A nanobody against a Pelotomaculum heavy-metal-associated domain

The starting design is a 125-residue nanobody that finds no well-defined position on its target, a heavy-metal-associated domain-containing protein from Pelotomaculum. All structures and changes in binding described here are computed, and none has been checked by measurement.

Target: MDYLMHFKVEGLHDTDKVAMIKKELHTLQGVKDVQITGVDRVSITYDSTKVIPSQLTYLMRKLGVKTHSG

Starting nanobody: QVQLVESGGGLVQTGGSLRLSCAASGRTSSIPSEGWFRQAPGKEREFVSSIEFSEDIEFYANSVKGRFTISRDNAKNTVYLQMNSLKAEDTAVYYCAAQRYDIYGHPLDEGADYWGQGTQVTVSS

In silico complex, binder last:
Amino acid sequence: MDYLMHFKVEGLHDTDKVAMIKKELHTLQGVKDVQITGVDRVSITYDSTKVIPSQLTYLMRKLGVKTHSG
Amino acid sequence: QVQLVESGGGLVQTGGSLRLSCAASGRTSSIPSEGWFRQAPGKEREFVSSIEFSEDIEFYANSVKGRFTISRDNAKNTVYLQMNSLKAEDTAVYYCAAQRYDIYGHPLDEGADYWGQGTQVTVSS
Repeated sequence: MDYLMHFKVEGLHDTDKVAMIKKELHTLQGVKDVQITGVDRVSITYDSTKVIPSQLTYLMRKLGVKTHSG
Repeated sequence: QVQLVESGGGLVQTGGSLRLSCAASGRTSSIPSEGWFRQAPGKEREFVSSIEFSEDIEFYANSVKGRFTISRDNAKNTVYLQMNSLKAEDTAVYYCAAQRYDIYGHPLDEGADYWGQGTQVTVSS
């Protein structure tokens, strides 16, 4: 079952940061797509039978990515 | 104890919009996430959308992505579901749900601790 998850993230103008985010998220089996969908938004499509959102949020924090509360 | 009250349901034409509200009351300070499920006649209840409060992470079932938006007014203890581009298949009773404990990145499931009474959404052509 595929779900869509939106993160609010700062610094997405930095192409090296975007490349790192996409690379690291795709290391998780079950991540199907990672797109920059706004100036401060990353959208992840994932298979919920293979990966859970806490793995995704942990990885984003490990990369030093700030998230917005909205 | 937490109580959830839905509102905003109704009859709308295909392509139309509705906004559902879920007002929470009671001991709400420990609720880490709230969301929406729906059930059409003769079908199993299915996840629609949820929001995790610590980082405002939004989750959507694939069937509603791009059409529905979940949001929160923290001051009012209210979560909203903005439903756009409605289709006949969106016809269902929509339930607000919440858990007492952080589910850490999984959309709310049938294990939610609190449920509203439901609000009917009917999409007609």

Residues are numbered sequentially along each chain, not by an antibody scheme. Substitutions are always in the binder, and each variant is compared with the parent, the best design up to that point.

What does S29D + Y104L + H106P do? S29 lies in CDR1 and the other two in CDR3, and without a settled pose none has an identifiable partner.

Result: Predicted binding is stronger, and this variant becomes the parent. Binder P106 rests against target Y3, while D29 and L104 make no lasting contact. Proline may stiffen the loop while offering a nonpolar face to the aromatic ring, but the three substitutions share the credit.

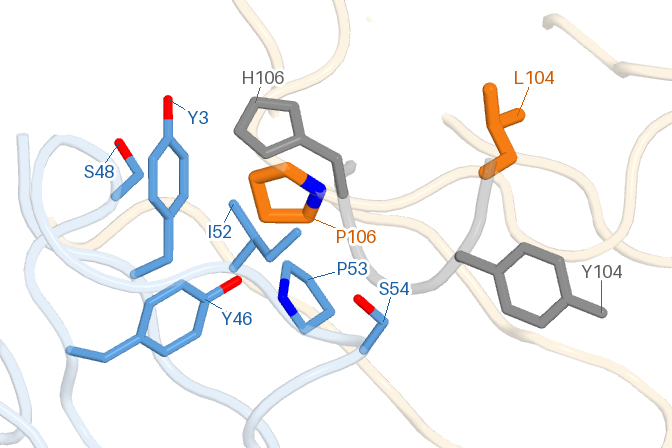
H106P and Y104L near target Y3, Y46 and P53, with old side chains gray, new ones orange and target residues blue. Throughout, dashed lines are the polar contacts of just the one model drawn; the text counts only contacts that most of the models share.

How does E34I fare, replacing a CDR1 glutamate that has no steady hold on the target?

Result: It outperforms the parent in silico and is kept. I34 makes no steady contact either, but binder D56 now packs against target S69, while binder Y60 loses its packing with target H6. The effect appears indirect, perhaps because isoleucine suits the nanobody's local fold.

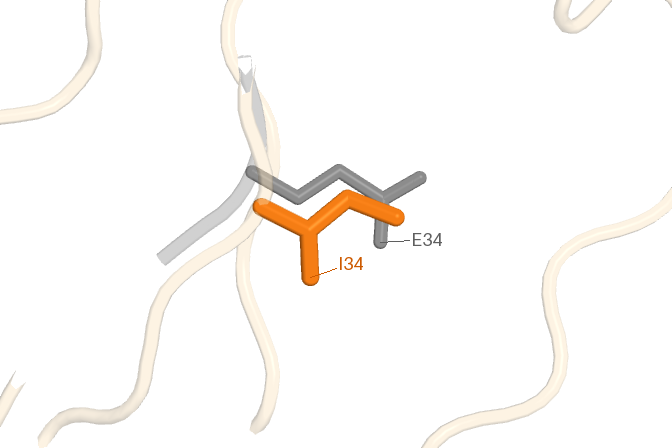
E34I, with no target residue close enough to draw.

What happens with E55V + D56G in CDR2? Binder E55 forms a salt bridge with target R61 and both hydrogen-bonds to and packs against target T67. Binder D56 touches target S69 and hydrogen-bonds to the backbone of target G70.

Result: Predicted affinity decreases sharply, and the binder has no reliable placement. Neither valine nor glycine has a polar side chain, so losing those bonds is a likely cause.

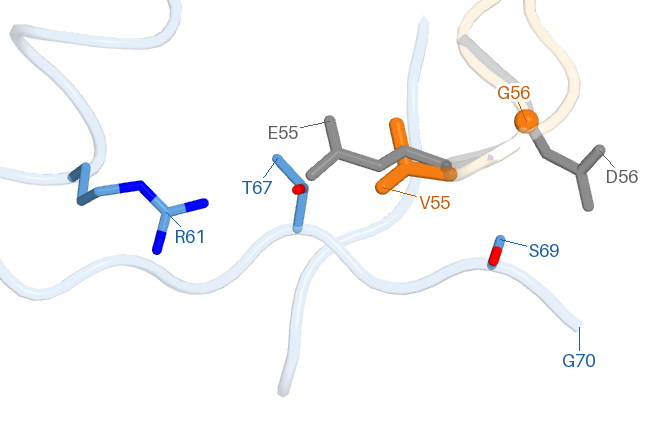
E55V and D56G laid onto the parent's pose, near target R61, T67, S69 and G70.

What about F59R + L108G? Binder F59, in CDR2, lies against target M5 and P53, while L108 in CDR3 has no regular partner.

Result: The variant scores far below the parent, with no clear pose. Charged arginine is probably a poor match for those nonpolar target residues, although glycine could also loosen CDR3.

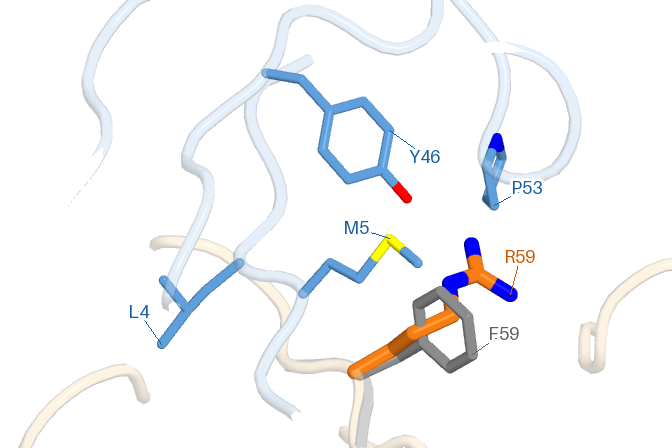
F59R laid onto the parent's pose, near target L4, M5, Y46 and P53.

How does E55H + E58H compare? Binder E55 engages target R61 and T67, and E58, also in CDR2, packs against target H6 and shares a backbone hydrogen bond with it.

Result: Predicted binding is much weaker. Binder H58 keeps the backbone bond but not the packing. Binder H55 still touches target T67 but loses the hydrogen bond and salt bridge, and binder D56 releases target S69 and G70. Histidine seems unable to support this polar network.

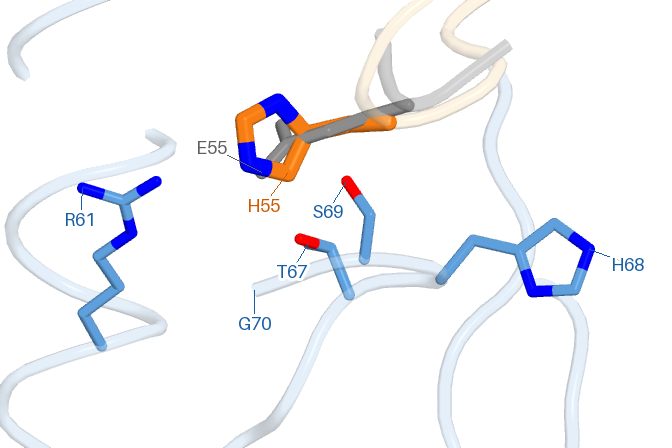
E55H near target R61, T67, H68, S69 and G70.

What follows from S54Y + E55G + P107A? Binder S54 in CDR2 grazes target S69, E55 bonds to target R61 and T67, and P107 in CDR3 has no steady contact.

Result: The predicted effect is strongly negative, and the pose becomes uncertain. Removing the glutamate side chain may be enough, though a bulky tyrosine next door could contribute.

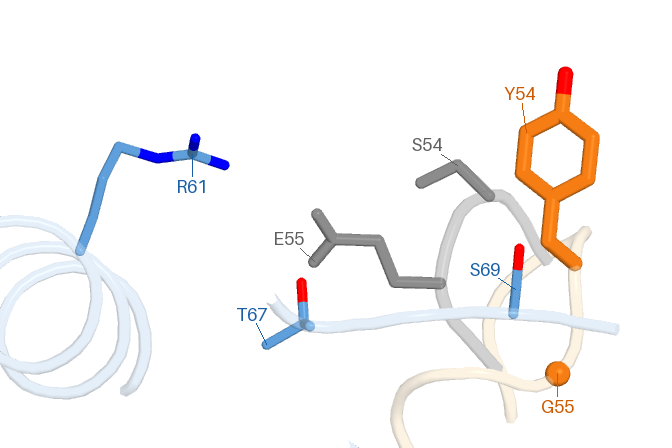
E55G and S54Y laid onto the parent's pose, near target R61, T67 and S69.

What does F59Y + P107Y bring? Binder F59 covers target M5 and P53, whereas P107 has no consistent partner.

Result: The variant underperforms badly in silico and settles into no definite position. The added hydroxyl at 59 may be awkward on a nonpolar patch, or replacing proline may reshape CDR3. The pair cannot separate these explanations.

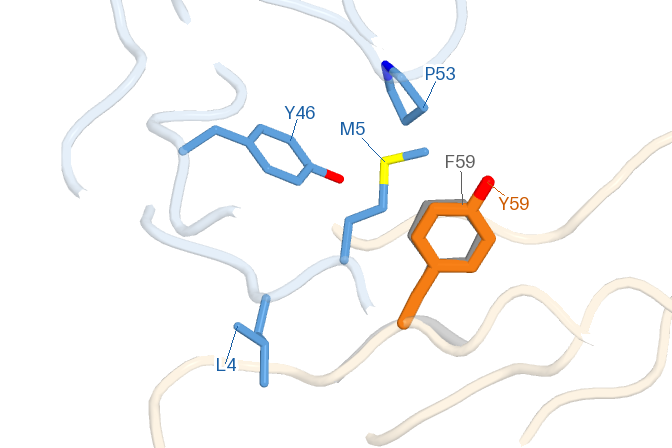
F59Y laid onto the parent's pose, near target L4, M5, Y46 and P53.

How about E58I + F59E? Binder E58 pairs with target H6, and F59 sits on target M5 and P53.

Result: Predicted affinity decreases steeply, leaving no dependable pose. Isoleucine can in principle still make the backbone bond, so suspicion falls on placing a carboxylate against methionine and proline, where shedding its water would be costly.

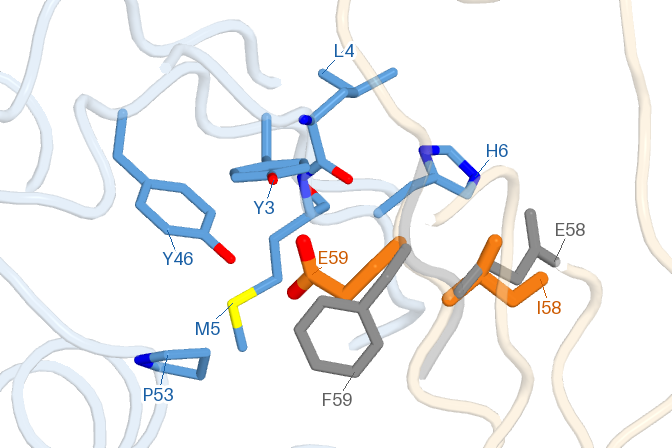
F59E and E58I laid onto the parent's pose, near target M5, H6, Y46 and P53.

What is the effect of D56G + L108G? Binder D56 holds target S69 and G70, while L108 has no lasting contact.

Result: Predicted binding is far weaker. Binder G56 only brushes target H6 and H68, and G108 remains unengaged. The lost hold on the target's C-terminal residues is a plausible reason, possibly compounded by more flexible loops.

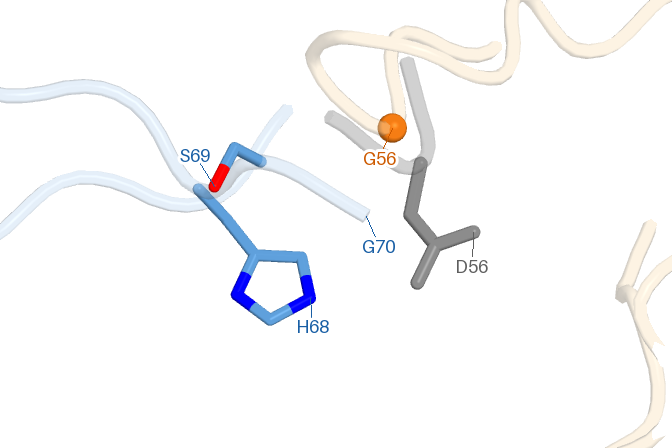
D56G near target H68, S69 and G70.

How does F53Y + D56E + P107L turn out? Of these binder residues, only D56 has steady partners, target S69 and G70. F53 lies in CDR2.

Result: It scores far below the parent. Binder E56 packs against target H68 instead, Y53 and L107 stay unengaged, and binder K65 gains a hydrogen bond to target T45. Glutamate preserves the charge, so aspartate's shorter reach may be what suits position 56.

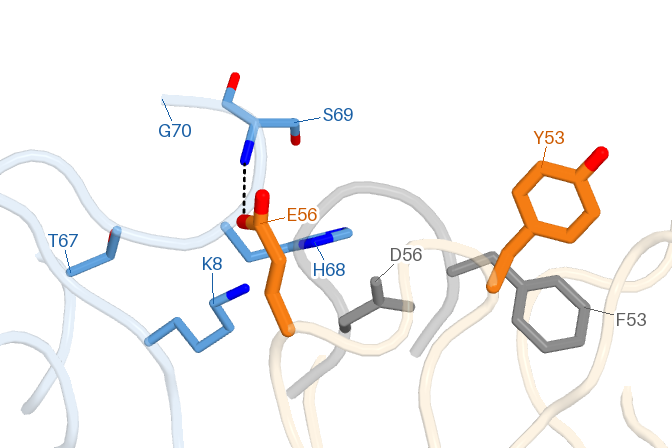
D56E and F53Y near target K8, T67, H68, S69 and G70.

What comes of E55D + P106D? Binder E55 reaches target R61 and T67, and P106 leans on target Y3.

Result: The predicted effect is large and negative, with no stable placement. Aspartate may be too short at 55, and at 106 it puts a charge where a nonpolar ring met tyrosine.

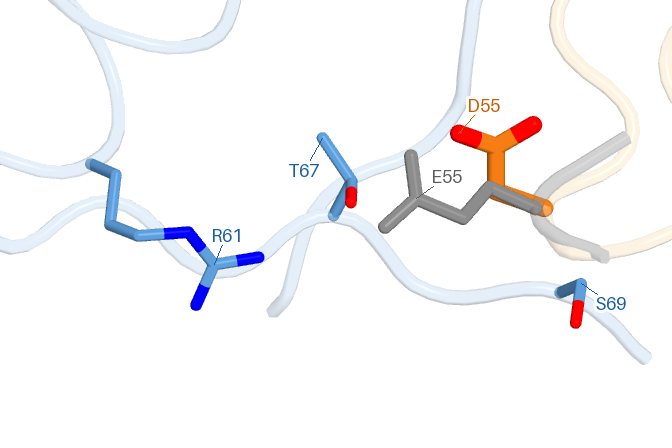
E55D laid onto the parent's pose, near target R61, T67 and S69.

And F53P + P106K? Binder F53 has no steady partner, while P106 contacts target Y3.

Result: Predicted affinity decreases greatly, and the pose is unresolved. Flexible lysine may fail to reproduce proline's compact fit, and a proline at binder position 53 could distort CDR2.

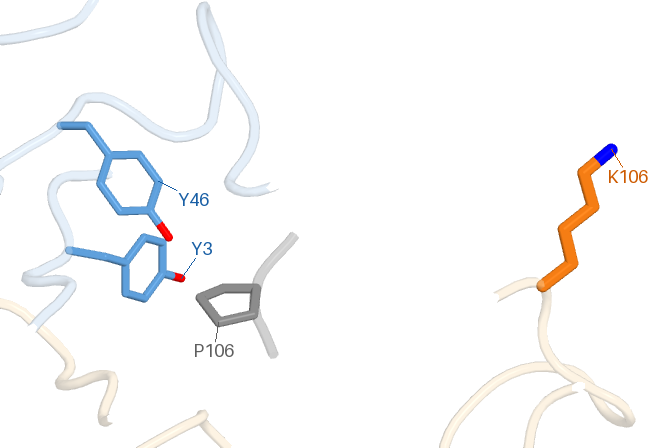
P106K laid onto the parent's pose, near target Y3 and Y46.

What does E55A + I57Y + P106A do? Binder E55 bonds to target R61 and T67, I57 in CDR2 nestles against target M5 and F7, and P106 meets target Y3.

Result: The variant underperforms by a wide margin in silico, without a convincing pose. The alanines trim two contacting side chains, and tyrosine may crowd the space isoleucine filled. Any of these could be responsible.

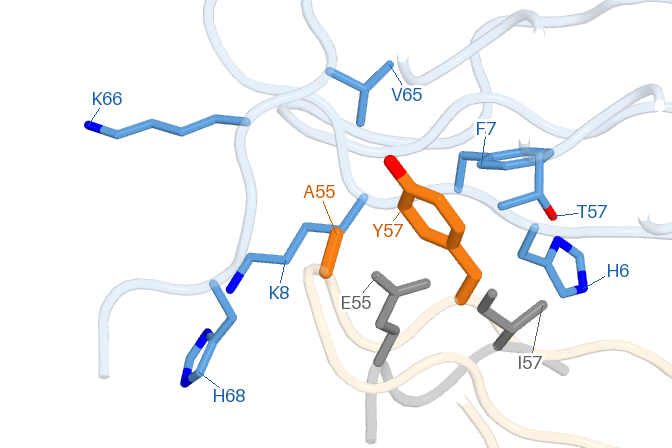
I57Y and E55A near target H6, F7, K8 and H68.

How does I103Y + P107L fare, replacing two CDR3 residues that lack steady target contacts?

Result: Predicted affinity increases, and both substitutions carry forward. Neither new residue engages the target, but binder framework residue K65 gains a hydrogen bond to target T45. That bond also appeared in the earlier variant containing P107L, which suggests an indirect adjustment without showing which substitution helps.

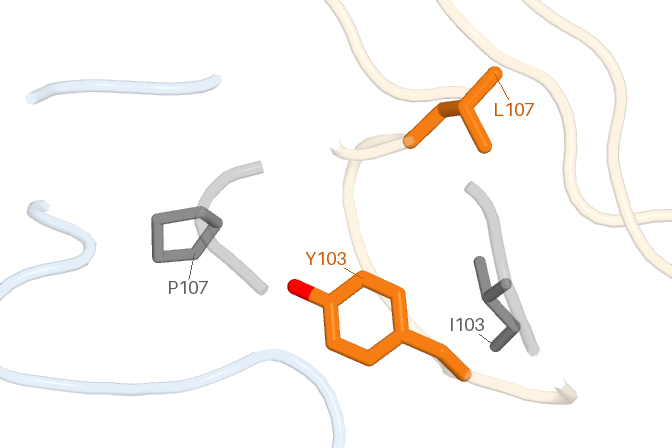
P107L and I103Y, with the old binder laid onto the new pose and no target residue close enough to draw.

What happens with F53L + L108P, at CDR2 and CDR3 positions that have no regular target partner?

Result: The variant scores above the parent and takes its place. Binder L53 and P108 make no steady contact either, so the interface does not explain the gain. A change in loop shape or rigidity is one possibility.

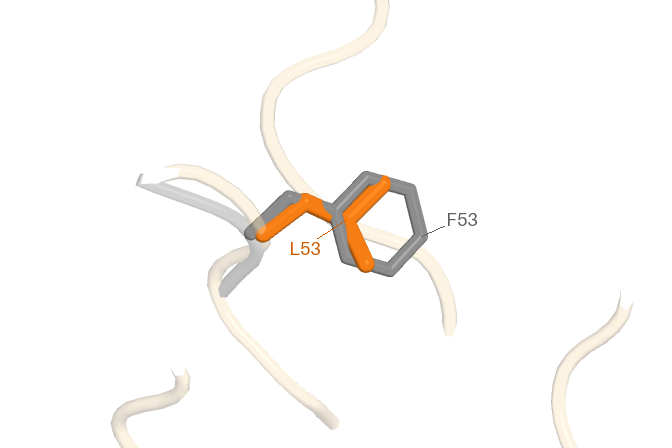
F53L, with no target residue near enough to draw.

What about L104F + G105V + P106T in CDR3? In this parent, binder L104 packs against target P53, G105 skims it, and P106 rests on target Y3.

Result: Predicted binding is much weaker, and no clear pose remains. Added bulk at 104 and 105, together with the loss of proline's constraint, may keep the loop from fitting.

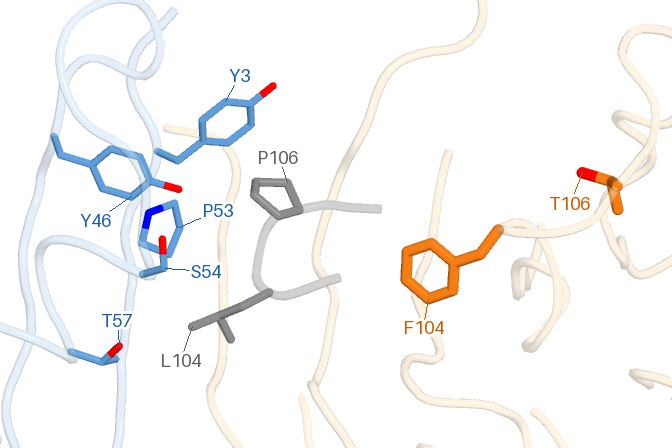
L104F and P106T laid onto the parent's pose, near target Y3, Y46, P53 and S54.

How does F59P + L104Q + G105S compare? All three binder residues meet target P53, G105 only lightly, and F59 also touches target M5.

Result: The predicted effect is strongly negative, with the binder's position left uncertain. The substitutions shrink the nonpolar cover over target P53, and proline may also disturb the binder strand that pairs with the target.

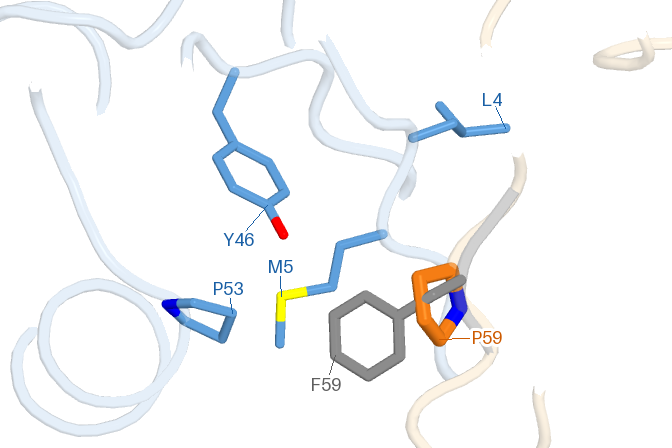
F59P laid onto the parent's pose, near target L4, M5, Y46 and P53.

What does E55D do alone? In the current parent, binder E55 hydrogen-bonds to target T67 but no longer shows the salt bridge to target R61.

Result: Predicted affinity decreases sharply. Binder D55 loses that hydrogen bond and only grazes target H68, S69 and G70. Binder D56 lets go of target S69 and G70, while binder L104 gains contact with target S54. The charge is unchanged, so glutamate's extra methylene probably provides reach that helps position its neighbor too.

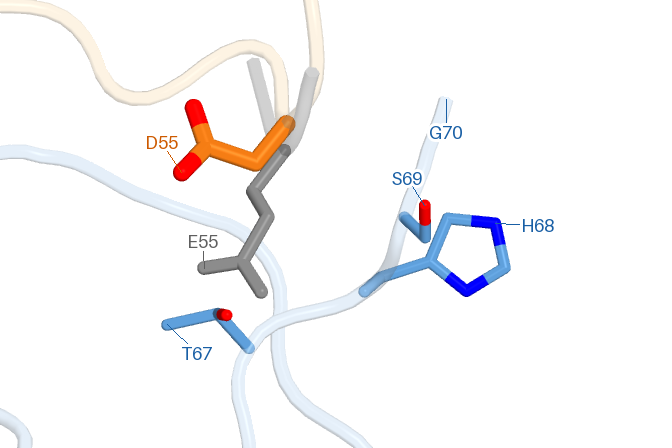
E55D near target T67, H68, S69 and G70.

What follows from E55I + F59Y + L104Y? Binder E55 bonds to target T67, F59 lies on target M5 and P53, and L104 shares target P53.

Result: The variant scores far below the parent. Binder Y59 preserves both contacts, so tyrosine can fit there, but Y104 disengages and I55 shifts to target S69. Binder D56 again loses its partners. New backbone hydrogen bonds, from binder S54 to target G70 and binder N62 to target D2, apparently cannot compensate.

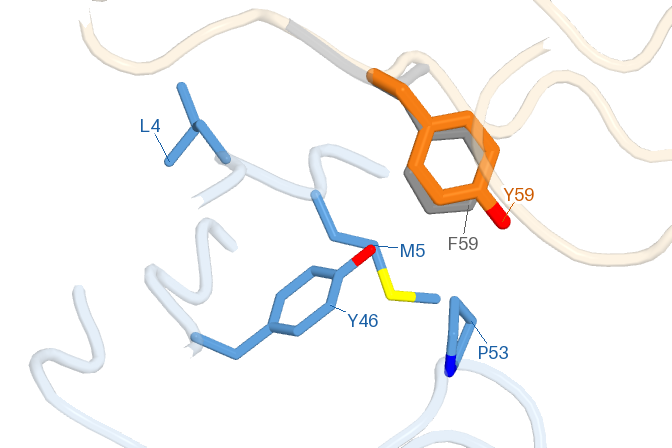
F59Y near target L4, M5, Y46 and P53.

The best design overall carries S29D + E34I + F53L + I103Y + Y104L + H106P + P107L + L108P. Its predicted binding is far stronger than that of the start, and its modelled interface is well defined.

Final nanobody: QVQLVESGGGLVQTGGSLRLSCAASGRTDSIPSIGWFRQAPGKEREFVSSIELSEDIEFYANSVKGRFTISRDNAKNTVYLQMNSLKAEDTAVYYCAAQRYDYLGPLPDEGADYWGQGTQVTVSS

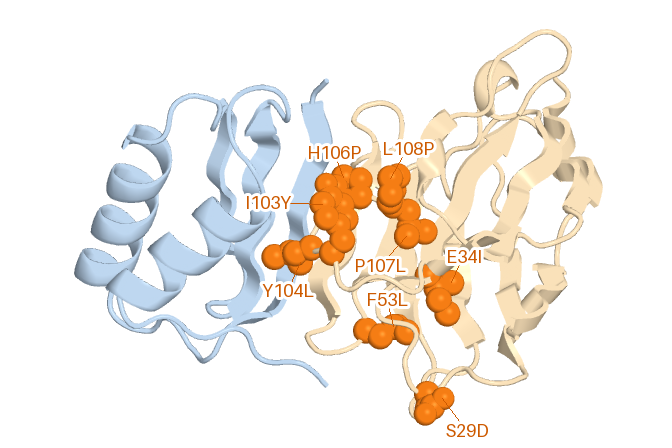
The final complex, with the target pale blue, the binder pale orange and side chains that differ from the start as orange spheres.

The predictions favor a binder that lies along the target's first strand, with binder E58 and Y60 making backbone hydrogen bonds to target H6 and L4. The framework adds support: binder F47 meets target Y3, N62 meets target D2, and K65 touches target L4 while bonding to target T45.

Beside this strand, the models favor nonpolar side chains: binder I57 against target M5 and F7, F59 against target M5 and P53, L104 against target P53, and P106 against target Y3. Near the target's C-terminus they favor acids of particular lengths, glutamate at binder 55 for target T67 and aspartate at 56 for target S69 and G70.

The changes to avoid are shortening or neutralizing E55 and, less certainly because they were tried only in combination, replacing D56 or putting charge at 59 or 106. Predicted gains come mostly with substitutions that make no steady contact, such as E34I, so the predictions favor preserving the CDR2 contacts while tuning the residues around them.